# Supplementary Note: Residue Replacements in a Nanobody Directed at the Chaperone NapD

## Sequences and site

The target is NapD, a small bacterial chaperone that binds the signal peptide of the nitrate reductase NapA. The binder is a nanobody, a single antibody domain that reaches its target mainly through three loops, CDR1, CDR2 and CDR3. Residues are numbered sequentially along each chain as shown.

Target, NapD: MAIAGLLVHTLEEHLEDVEKQIKGMPEMTTYGKHQDQYVVVVAEAPSDQMEERVDHIKELEGVLTIYTTYVTIEDEI

Starting nanobody: QVQLQESGGGLVQAGGSLRLSCAASGRTAIIAAMGWFRQAPGKEREFVAAIEWRGGNTYDADSVKGRFAISRDNAKNTVYLQMNSLKPEDTAVYYCAAGLFDPYIDAEDLYIYWGQGTQVTVSS

The predicted pose of the binder on its target:
């Protein structure tokens, strides 16, 4: 399993809708908003699926970019 | 899932010292930064100090520079805040926090996991 931190930059008018849609994704946990333009997200998924899961968020209406910090945890419990 | 537990708070005379500890448990390898924030009554929570997990670089707020030092013990997943030359204005609840974003180490919005806080009271 891999864990990634995501800052999902959105159009202001889409911020709440994007957050709601991300909350519906089982691999994603939201931790609030940053500067009223970013949704703070932690993603947890198999390493070979992580890029696809993040790309799915990029496809949501109103998402501009995603700043990603990848953290690999296969070597810990 | 990272859990943080602070300890070491208490009552101390002005000019004295305290060392706060924050023990991290759970999935601690995901931590990119740990930091200390404080909140005095009637004030907004403010940044105190932080340490990058991988590089070991430390950052201090100007108000505590030269008096407080953050450090860590890799073997215990524990960070410390050494507080010297304490002043009454240092009185606050001190919170330990952990985040996944190195470049934003002093932005509290980006710290994901938070301890419950420990009270530090500095008497004159």
């Amino acid at each position: 399993m891999a864990i990634a931190g995501l800052l999902v930059h959105t159009l202001e008018e889409h911020l709440e809708d994007v957050e709601k849609q991300i909350k519906g994704m089982p691999e994603m946990t939201t931790y609030g908003k940053h500067q009223d333009q970013y949704v703070v997200v932690v993603a947890e998924a198999p390493s070979d699926q992580m890029e696809e899961r993040v790309d799915h968020i990029k496809e949501l209406e109103g998402v501009l970019t995603i700043y990603t910090t990848y953290v690999t945890i296969e070597d810990e419990i | 899932q990272v859990q943080l537990q602070e300890s070491g708070g208490g009552l101390v005379q002005a000019g004295g010292s305290l060392r706060l500890s924050c023990a991290a448990s759970g999935r601690t390898a995901i931590i990119a930064a740990m930091g200390w924030f404080r909140q005095a009554p009637g004030k907004e929570r403010e940044f105190v100090a932080a340490i990058e997990w991988r590089g070991g670089n430390t950052y201090d707020a100007d108000s505590v520079k030269g008096r407080f030092a953050i450090s860590r013990d890799n073997a215990k997943n524990t960070v410390y805040l050494q507080m010297n030359s304490l002043k009454p204005e240092d009185t606050a609840v001190y919170y330990c926090a952990a985040g996944l974003f190195d470049p934003y180490i002093d932005a509290e919005d980006l710290y994901i996991y938070w301890g419950q806080g420990t009270q530090v009271t500095v008497s004159s």

All structures and all binding outcomes below are computed; none has been measured.

The site considered here lies mostly on strands of NapD. Its greasy part includes target residues I3, L6, L7, V40, V41, V42 and V71, with G5 leaving open space between side chains. Three target tyrosines, Y31, Y38 and Y67, offer both flat rings and hydroxyl groups. H34, K33 and E44 add polar or charged character. A binder therefore has to cover oily surface while satisfying the polar groups scattered through it.

The starting nanobody has no dependable predicted pose, so contacts described for the earliest designs are tentative. Each design is compared with the template, meaning the best design so far.

## I30L/Y113W

This design pairs a CDR1 replacement, I30L, with one near the end of CDR3, Y113W. In the template, neither binder residue has a reliably placed contact with NapD. Predicted affinity is essentially unchanged, and the template stays as it is. The new leucine and tryptophan are not reliably placed either. Both replacements preserve broad character, greasy for greasy and aromatic for aromatic, which may be why little changes.

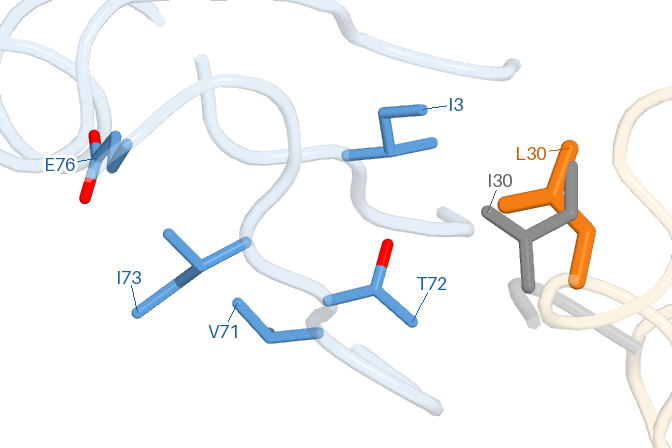
Close-up of I30L, with the old side chain in gray, the new one in orange and target residues I3, V71, T72, I73 and E76 in blue. Dashes in these pictures mark polar contacts in a single prediction; the text goes by what most predictions agree on, which may be fewer bonds.

## L110Q

L110 sits in the later half of CDR3, and the model does not place it confidently against the target. Replacing it with glutamine keeps a medium-sized side chain but makes its end polar. The design is a poorer predicted binder, and L110 is retained. Glutamine has no dependable contact, so the structure does not explain the drop; loss of greasy character is a plausible cause.

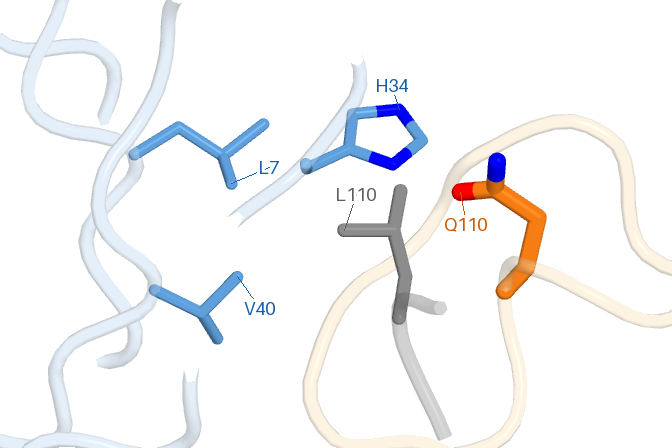
Close-up of L110Q beside target residues L7, H34 and V40.

## A107S

A107 is a small CDR3 residue with no firmly predicted partner. Serine adds a single hydroxyl group at little cost in size. By the model, this design is about as likely to bind as the template, which remains unchanged. S107 is shown hydrogen-bonding to target H34, but in a pose this uncertain, one added polar contact appears too little to shift the prediction.

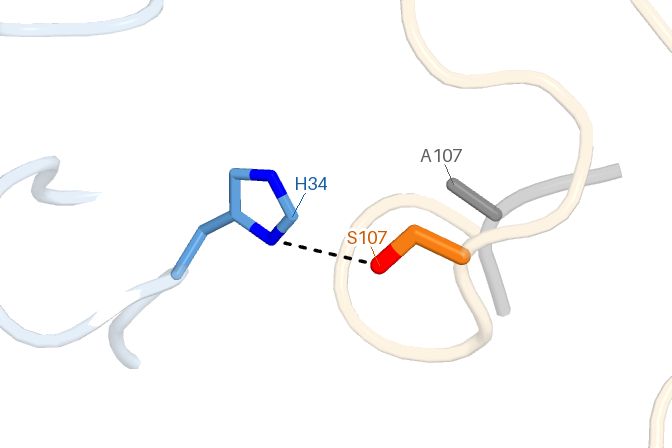
Close-up of A107S beside target residue H34.

## L110R

Here L110 is replaced by arginine, which is longer and positively charged. The template still gives no trustworthy contact for the leucine. The replacement is expected to hurt binding, and it is not carried forward. No reliable contact appears for R110, so the model shows no partner that would repay burying a charge. As with glutamine, the loss of an oily side chain may matter.

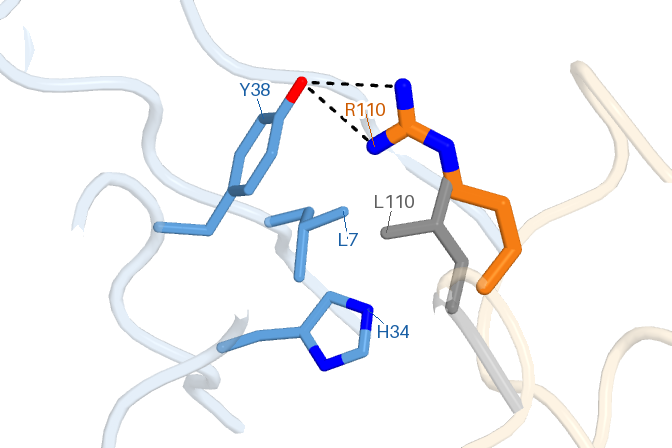
Close-up of L110R, with the old binder laid onto the new pose, beside target residues L7, H34 and Y38.

## G26A/L110F

Two loops change together: G26A at the start of CDR1 and L110F in CDR3. Neither original residue has a confident contact. The pair is less likely to bind, by the model, and both positions revert. A26 and F110 also lack dependable contacts, and the two effects cannot be separated. Phenylalanine is greasy but bulkier than leucine, so size could be a problem at 110; equally, the alanine could be responsible.

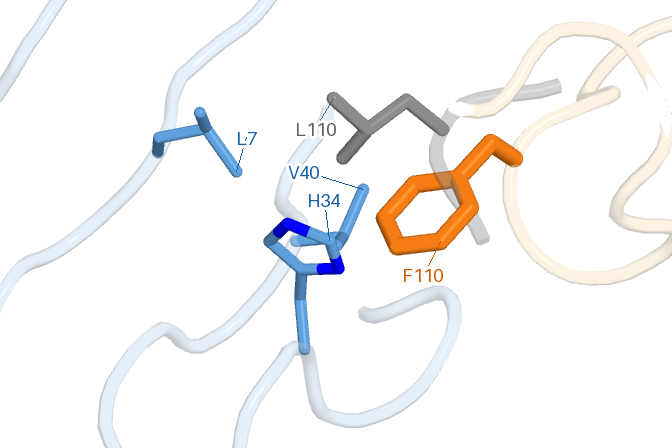
Close-up of L110F beside target residues L7, H34 and V40.

## A32I

A32 lies in CDR1 and, in the template, has no reliably predicted contact. Isoleucine extends this short side chain into a branched, greasy one. The design is a better predicted binder, so I32 enters the template. The new side chain rests against target V71. A larger oily surface meeting an oily valine is a reasonable explanation.

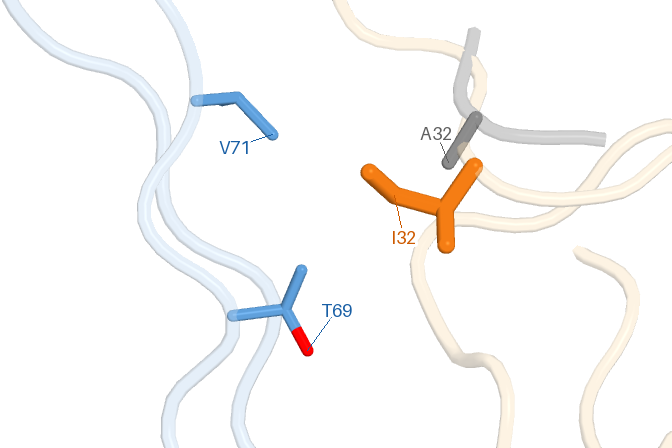
Close-up of A32I beside target residues T69 and V71.

## P103I

P103, in the first half of CDR3, already lies against target Y67. Isoleucine keeps the position greasy but removes proline's rigid ring. Predicted affinity rises by a large margin, and I103 joins I32 in the template. The isoleucine also rests on Y67, so the listed contact does not account for the size of the gain. Relief from proline's backbone constraint may let the loop settle better.

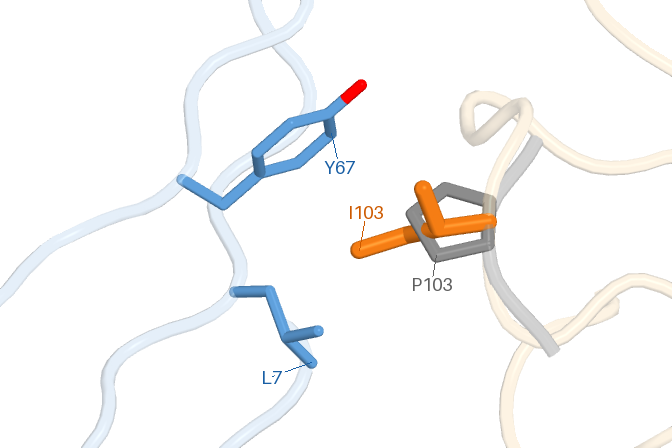
Close-up of P103I beside target residues L7 and Y67.

## A29Y

In CDR1, A29 only grazes target V71. Tyrosine offers a much larger, aromatic side chain with a hydroxyl group. The change leaves predicted binding roughly level, and A29 is kept. Y29 now lies against target T72 instead. That extra contact brings no visible benefit, perhaps because a large ring gains little from a small, partly polar threonine.

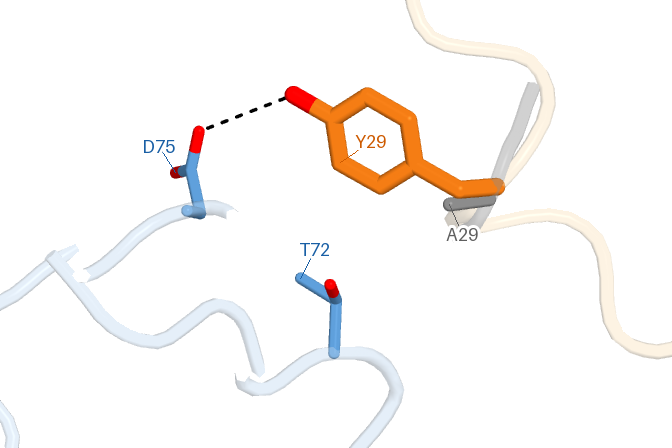
Close-up of A29Y beside target residues T72 and D75.

## Y104V

Y104 occupies a busy part of CDR3, lying against target L7, H34 and Y38 and also hydrogen-bonding to Y38. Valine is greasy but much smaller, with no hydroxyl group. This design is a poorer predicted binder, and the tyrosine stays. V104 keeps no steady contact with NapD. The likely loss is twofold: the ring's broad surface and its polar group.

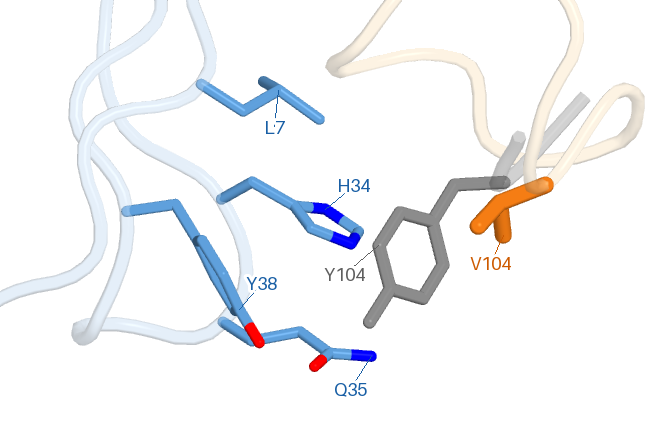
Close-up of Y104V beside target residues L7, H34, Q35 and Y38.

## F101L

F101 is a CDR3 residue that spreads across target G5, L6, L7, V40 and Y67. Leucine remains greasy but gives up the aromatic ring. The model ranks the two designs about equally, so F101 is retained. L101 still covers G5, L6, L7 and Y67, while the neighboring binder residue L110 picks up the contact with V40. Oily coverage is largely preserved, which fits the unchanged prediction.

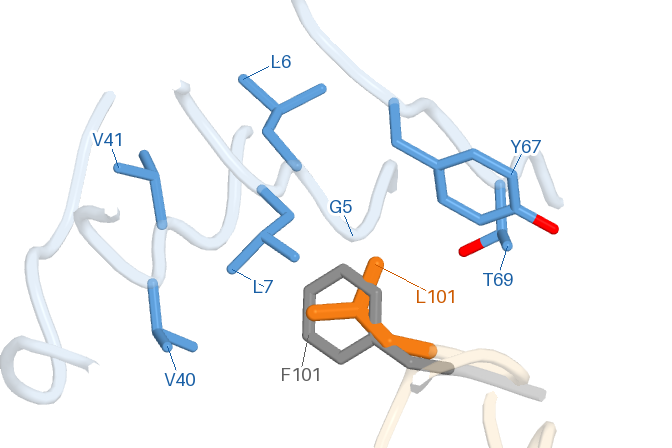
Close-up of F101L beside target residues G5, L6, L7, V40, V41, Y67 and T69.

## I103F

The isoleucine now at 103 lies against target Y67. Phenylalanine is also greasy, but larger and flat. The design is much less likely to bind, by the model, and I103 remains. F103 turns to target L7 and T69, and binder R27 gains a salt bridge with target E74. Meanwhile, F101 loses its contact with Y67, D102 its hydrogen bond to Y67, and Y104 its hydrogen bond to Y38. The bulkier ring probably disturbs its neighbors more than its own contacts repay.

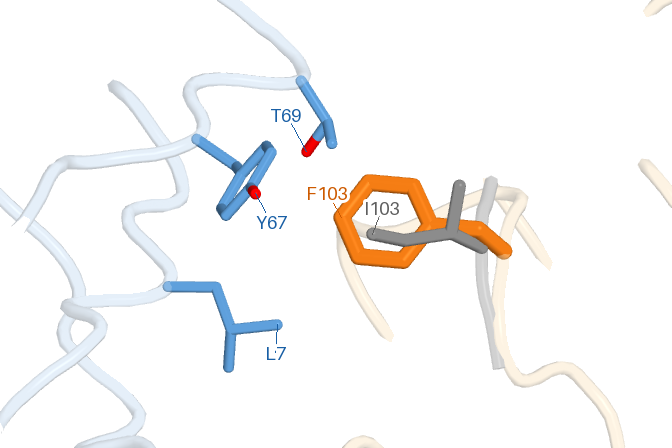
Close-up of I103F beside target residues L7, Y67 and T69.

## I112S

Near the end of CDR3, I112 lies against target Y31, V40 and V42. Serine is smaller and polar. Predicted affinity falls, and the isoleucine is kept. S112 still meets Y31 but no longer reaches either valine. Lost greasy contact is the simplest reading.

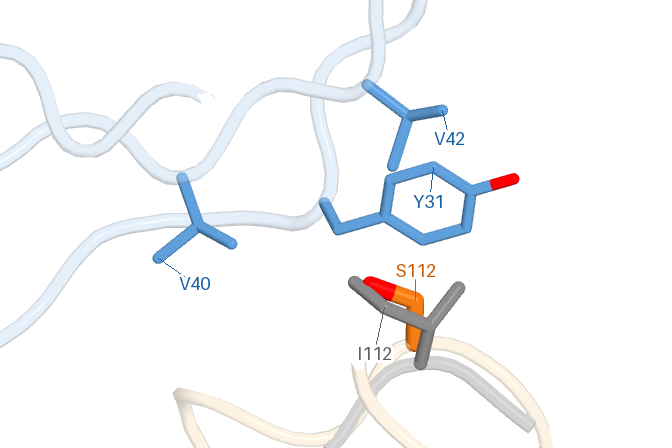
Close-up of I112S beside target residues Y31, V40 and V42.

## L110I

With the template now better defined, L110 is seen against target L7 and H34. Isoleucine has the same size and greasiness, with its branch placed differently. Predicted binding hardly moves, and the leucine stays. I110 keeps H34 but loses L7. The close chemical match between the two side chains probably explains why the loss costs so little.

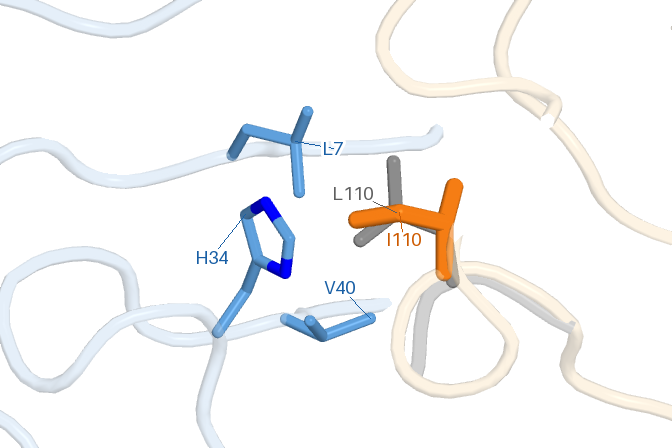
Close-up of L110I beside target residues L7, H34 and V40.

## I32S

This design revisits CDR1, where I32 makes only light contact with target T69 and V71. Serine shortens the side chain and makes it polar. The replacement is expected to hurt, and I32 stays in the template. S32 retains only a slight touch on T69. Losing the oily approach to V71 is a likely cause, although the original contact is itself modest.

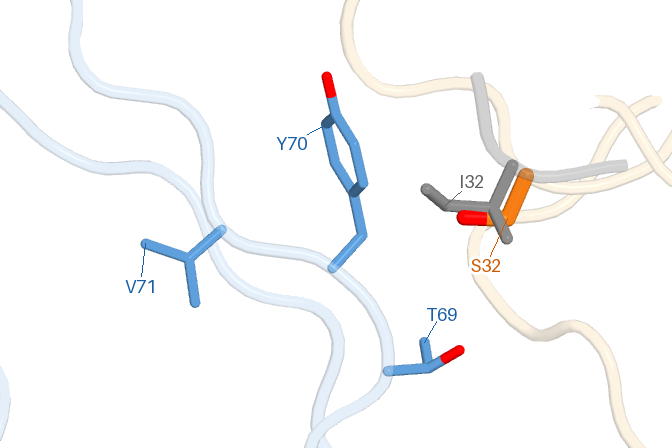
Close-up of I32S beside target residues T69, Y70 and V71.

## F101G/I112Y

Two CDR3 residues change at once. F101 covers target G5, L6, L7, V40 and Y67, and I112 covers Y31, V40 and V42. Glycine removes the first side chain entirely, while tyrosine enlarges the second and adds a hydroxyl group. The pair is a far poorer predicted binder, and neither replacement is kept. The model no longer places either residue confidently. Losing the whole side chain at 101 may weigh heavily, but the pair does not show how the damage divides.

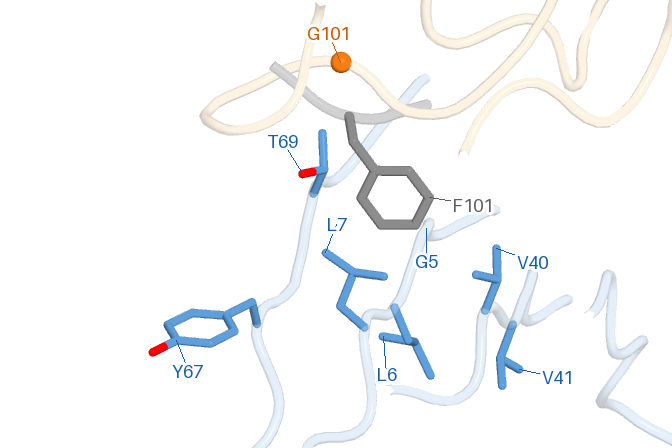
Close-up of F101G beside target residues G5, L6, L7, V40, V41, Y67 and T69.

## F101Y/I103W

F101, spread over target G5, L6, L7, V40 and Y67, becomes tyrosine, while I103, resting on Y67, becomes tryptophan. Predicted affinity drops sharply, and both original residues stay. Y101 keeps G5, L6 and V40, and its side chain hydrogen-bonds to the backbone of V41. W103 touches L7, Y67, T68 and T69, and L110 gains V40, but D102 loses its hydrogen bond to Y67. More contacts do not mean a better prediction here; the bulk of tryptophan may disrupt the loop, though the tyrosine cannot be cleared of blame.

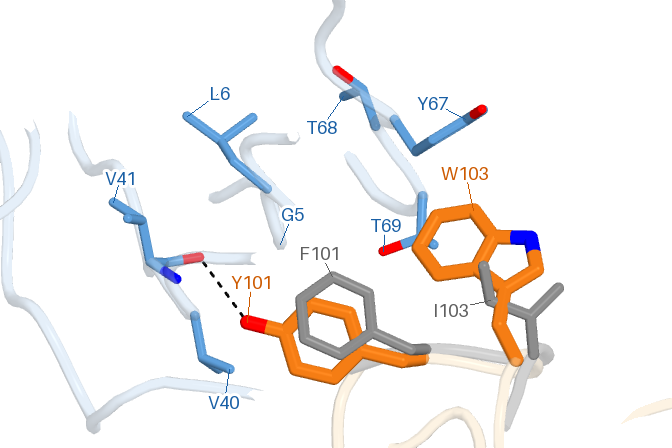
Close-up of F101Y and I103W beside target residues G5, L6, V40, V41, Y67, T68 and T69.

## D102E/A107S

D102 hydrogen-bonds to target Y67, while A107 just grazes H34. Glutamate keeps the acid of D102 on a longer side chain, and serine again adds a hydroxyl group at 107. Together they make the design more likely to bind, by the model, and both enter the template. E102 keeps the hydrogen bond and also lies against Y67; S107 hydrogen-bonds to H34. Greater reach and an added polar group are plausible contributors, but their shares remain unknown.

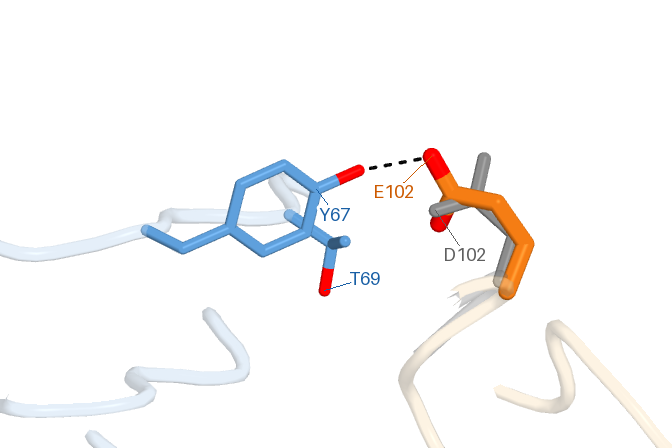
Close-up of D102E beside target residues Y67 and T69.

## The best design

The best design carries A32I, P103I, D102E and A107S. It is a far better predicted binder than the starting nanobody, and its modelled interface is held with moderate confidence.

Final nanobody: QVQLQESGGGLVQAGGSLRLSCAASGRTAIIIAMGWFRQAPGKEREFVAAIEWRGGNTYDADSVKGRFAISRDNAKNTVYLQMNSLKPEDTAVYYCAAGLFEIYIDSEDLYIYWGQGTQVTVSS

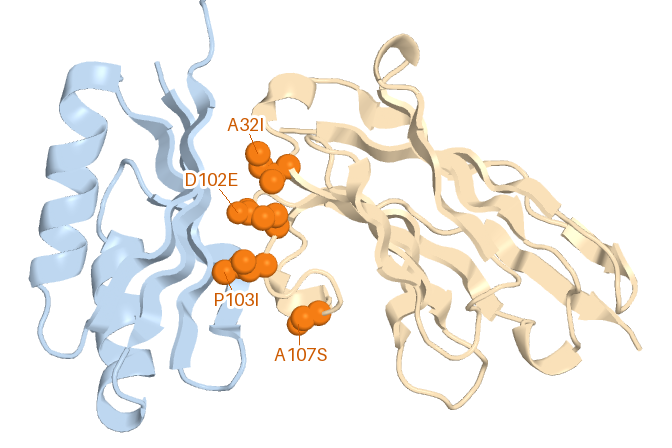
The whole final complex, with the target in pale blue, the binder in pale orange and the side chains that differ from the start as orange spheres.

## What this target wants from a binder

The predictions favor a CDR3 that lays greasy side chains over the NapD strands and places polar groups beside its tyrosines and H34. At 101, a large oily side chain suits G5, L6, L7 and Y67; phenylalanine and leucine rank alike. Glycine and tyrosine appear there only in failing pairs, so their separate effects are unknown.

Position 103 favors isoleucine against Y67. Proline ranks well below it, as does phenylalanine, and tryptophan fares badly alongside F101Y. Large rings are best avoided here. Position 104 favors tyrosine over valine, consistent with a need for both ring and hydroxyl group near L7, H34 and Y38.

At 110, leucine or isoleucine serves about equally well. Glutamine and arginine are predicted to hurt, although those tests come before the pose is dependable, and the doubt over phenylalanine is shared with G26A. At 112, isoleucine is favored over serine, in keeping with the oily surface of V42 and the ring of Y31; tyrosine is untested alone.

An acid at 102 can hydrogen-bond to Y67, and serine at 107 can do the same with H34. Glutamate and serine help as a pair, while serine alone makes no difference in the starting design. In CDR1, position 32 favors isoleucine over alanine or serine, whereas enlarging position 29 brings no predicted gain.

Other contacts in the final model remain less tested. R27 forms a salt bridge with target E44, L100 lies on G5 and V42 while its backbone hydrogen-bonds to T69, and D109 hydrogen-bonds to H34. These are sensible features to preserve, but no replacement here probes them. Overall, the predictions favor well-fitted greasy contacts with a few matched polar ones, and they warn against adding bulk merely to touch more of the target.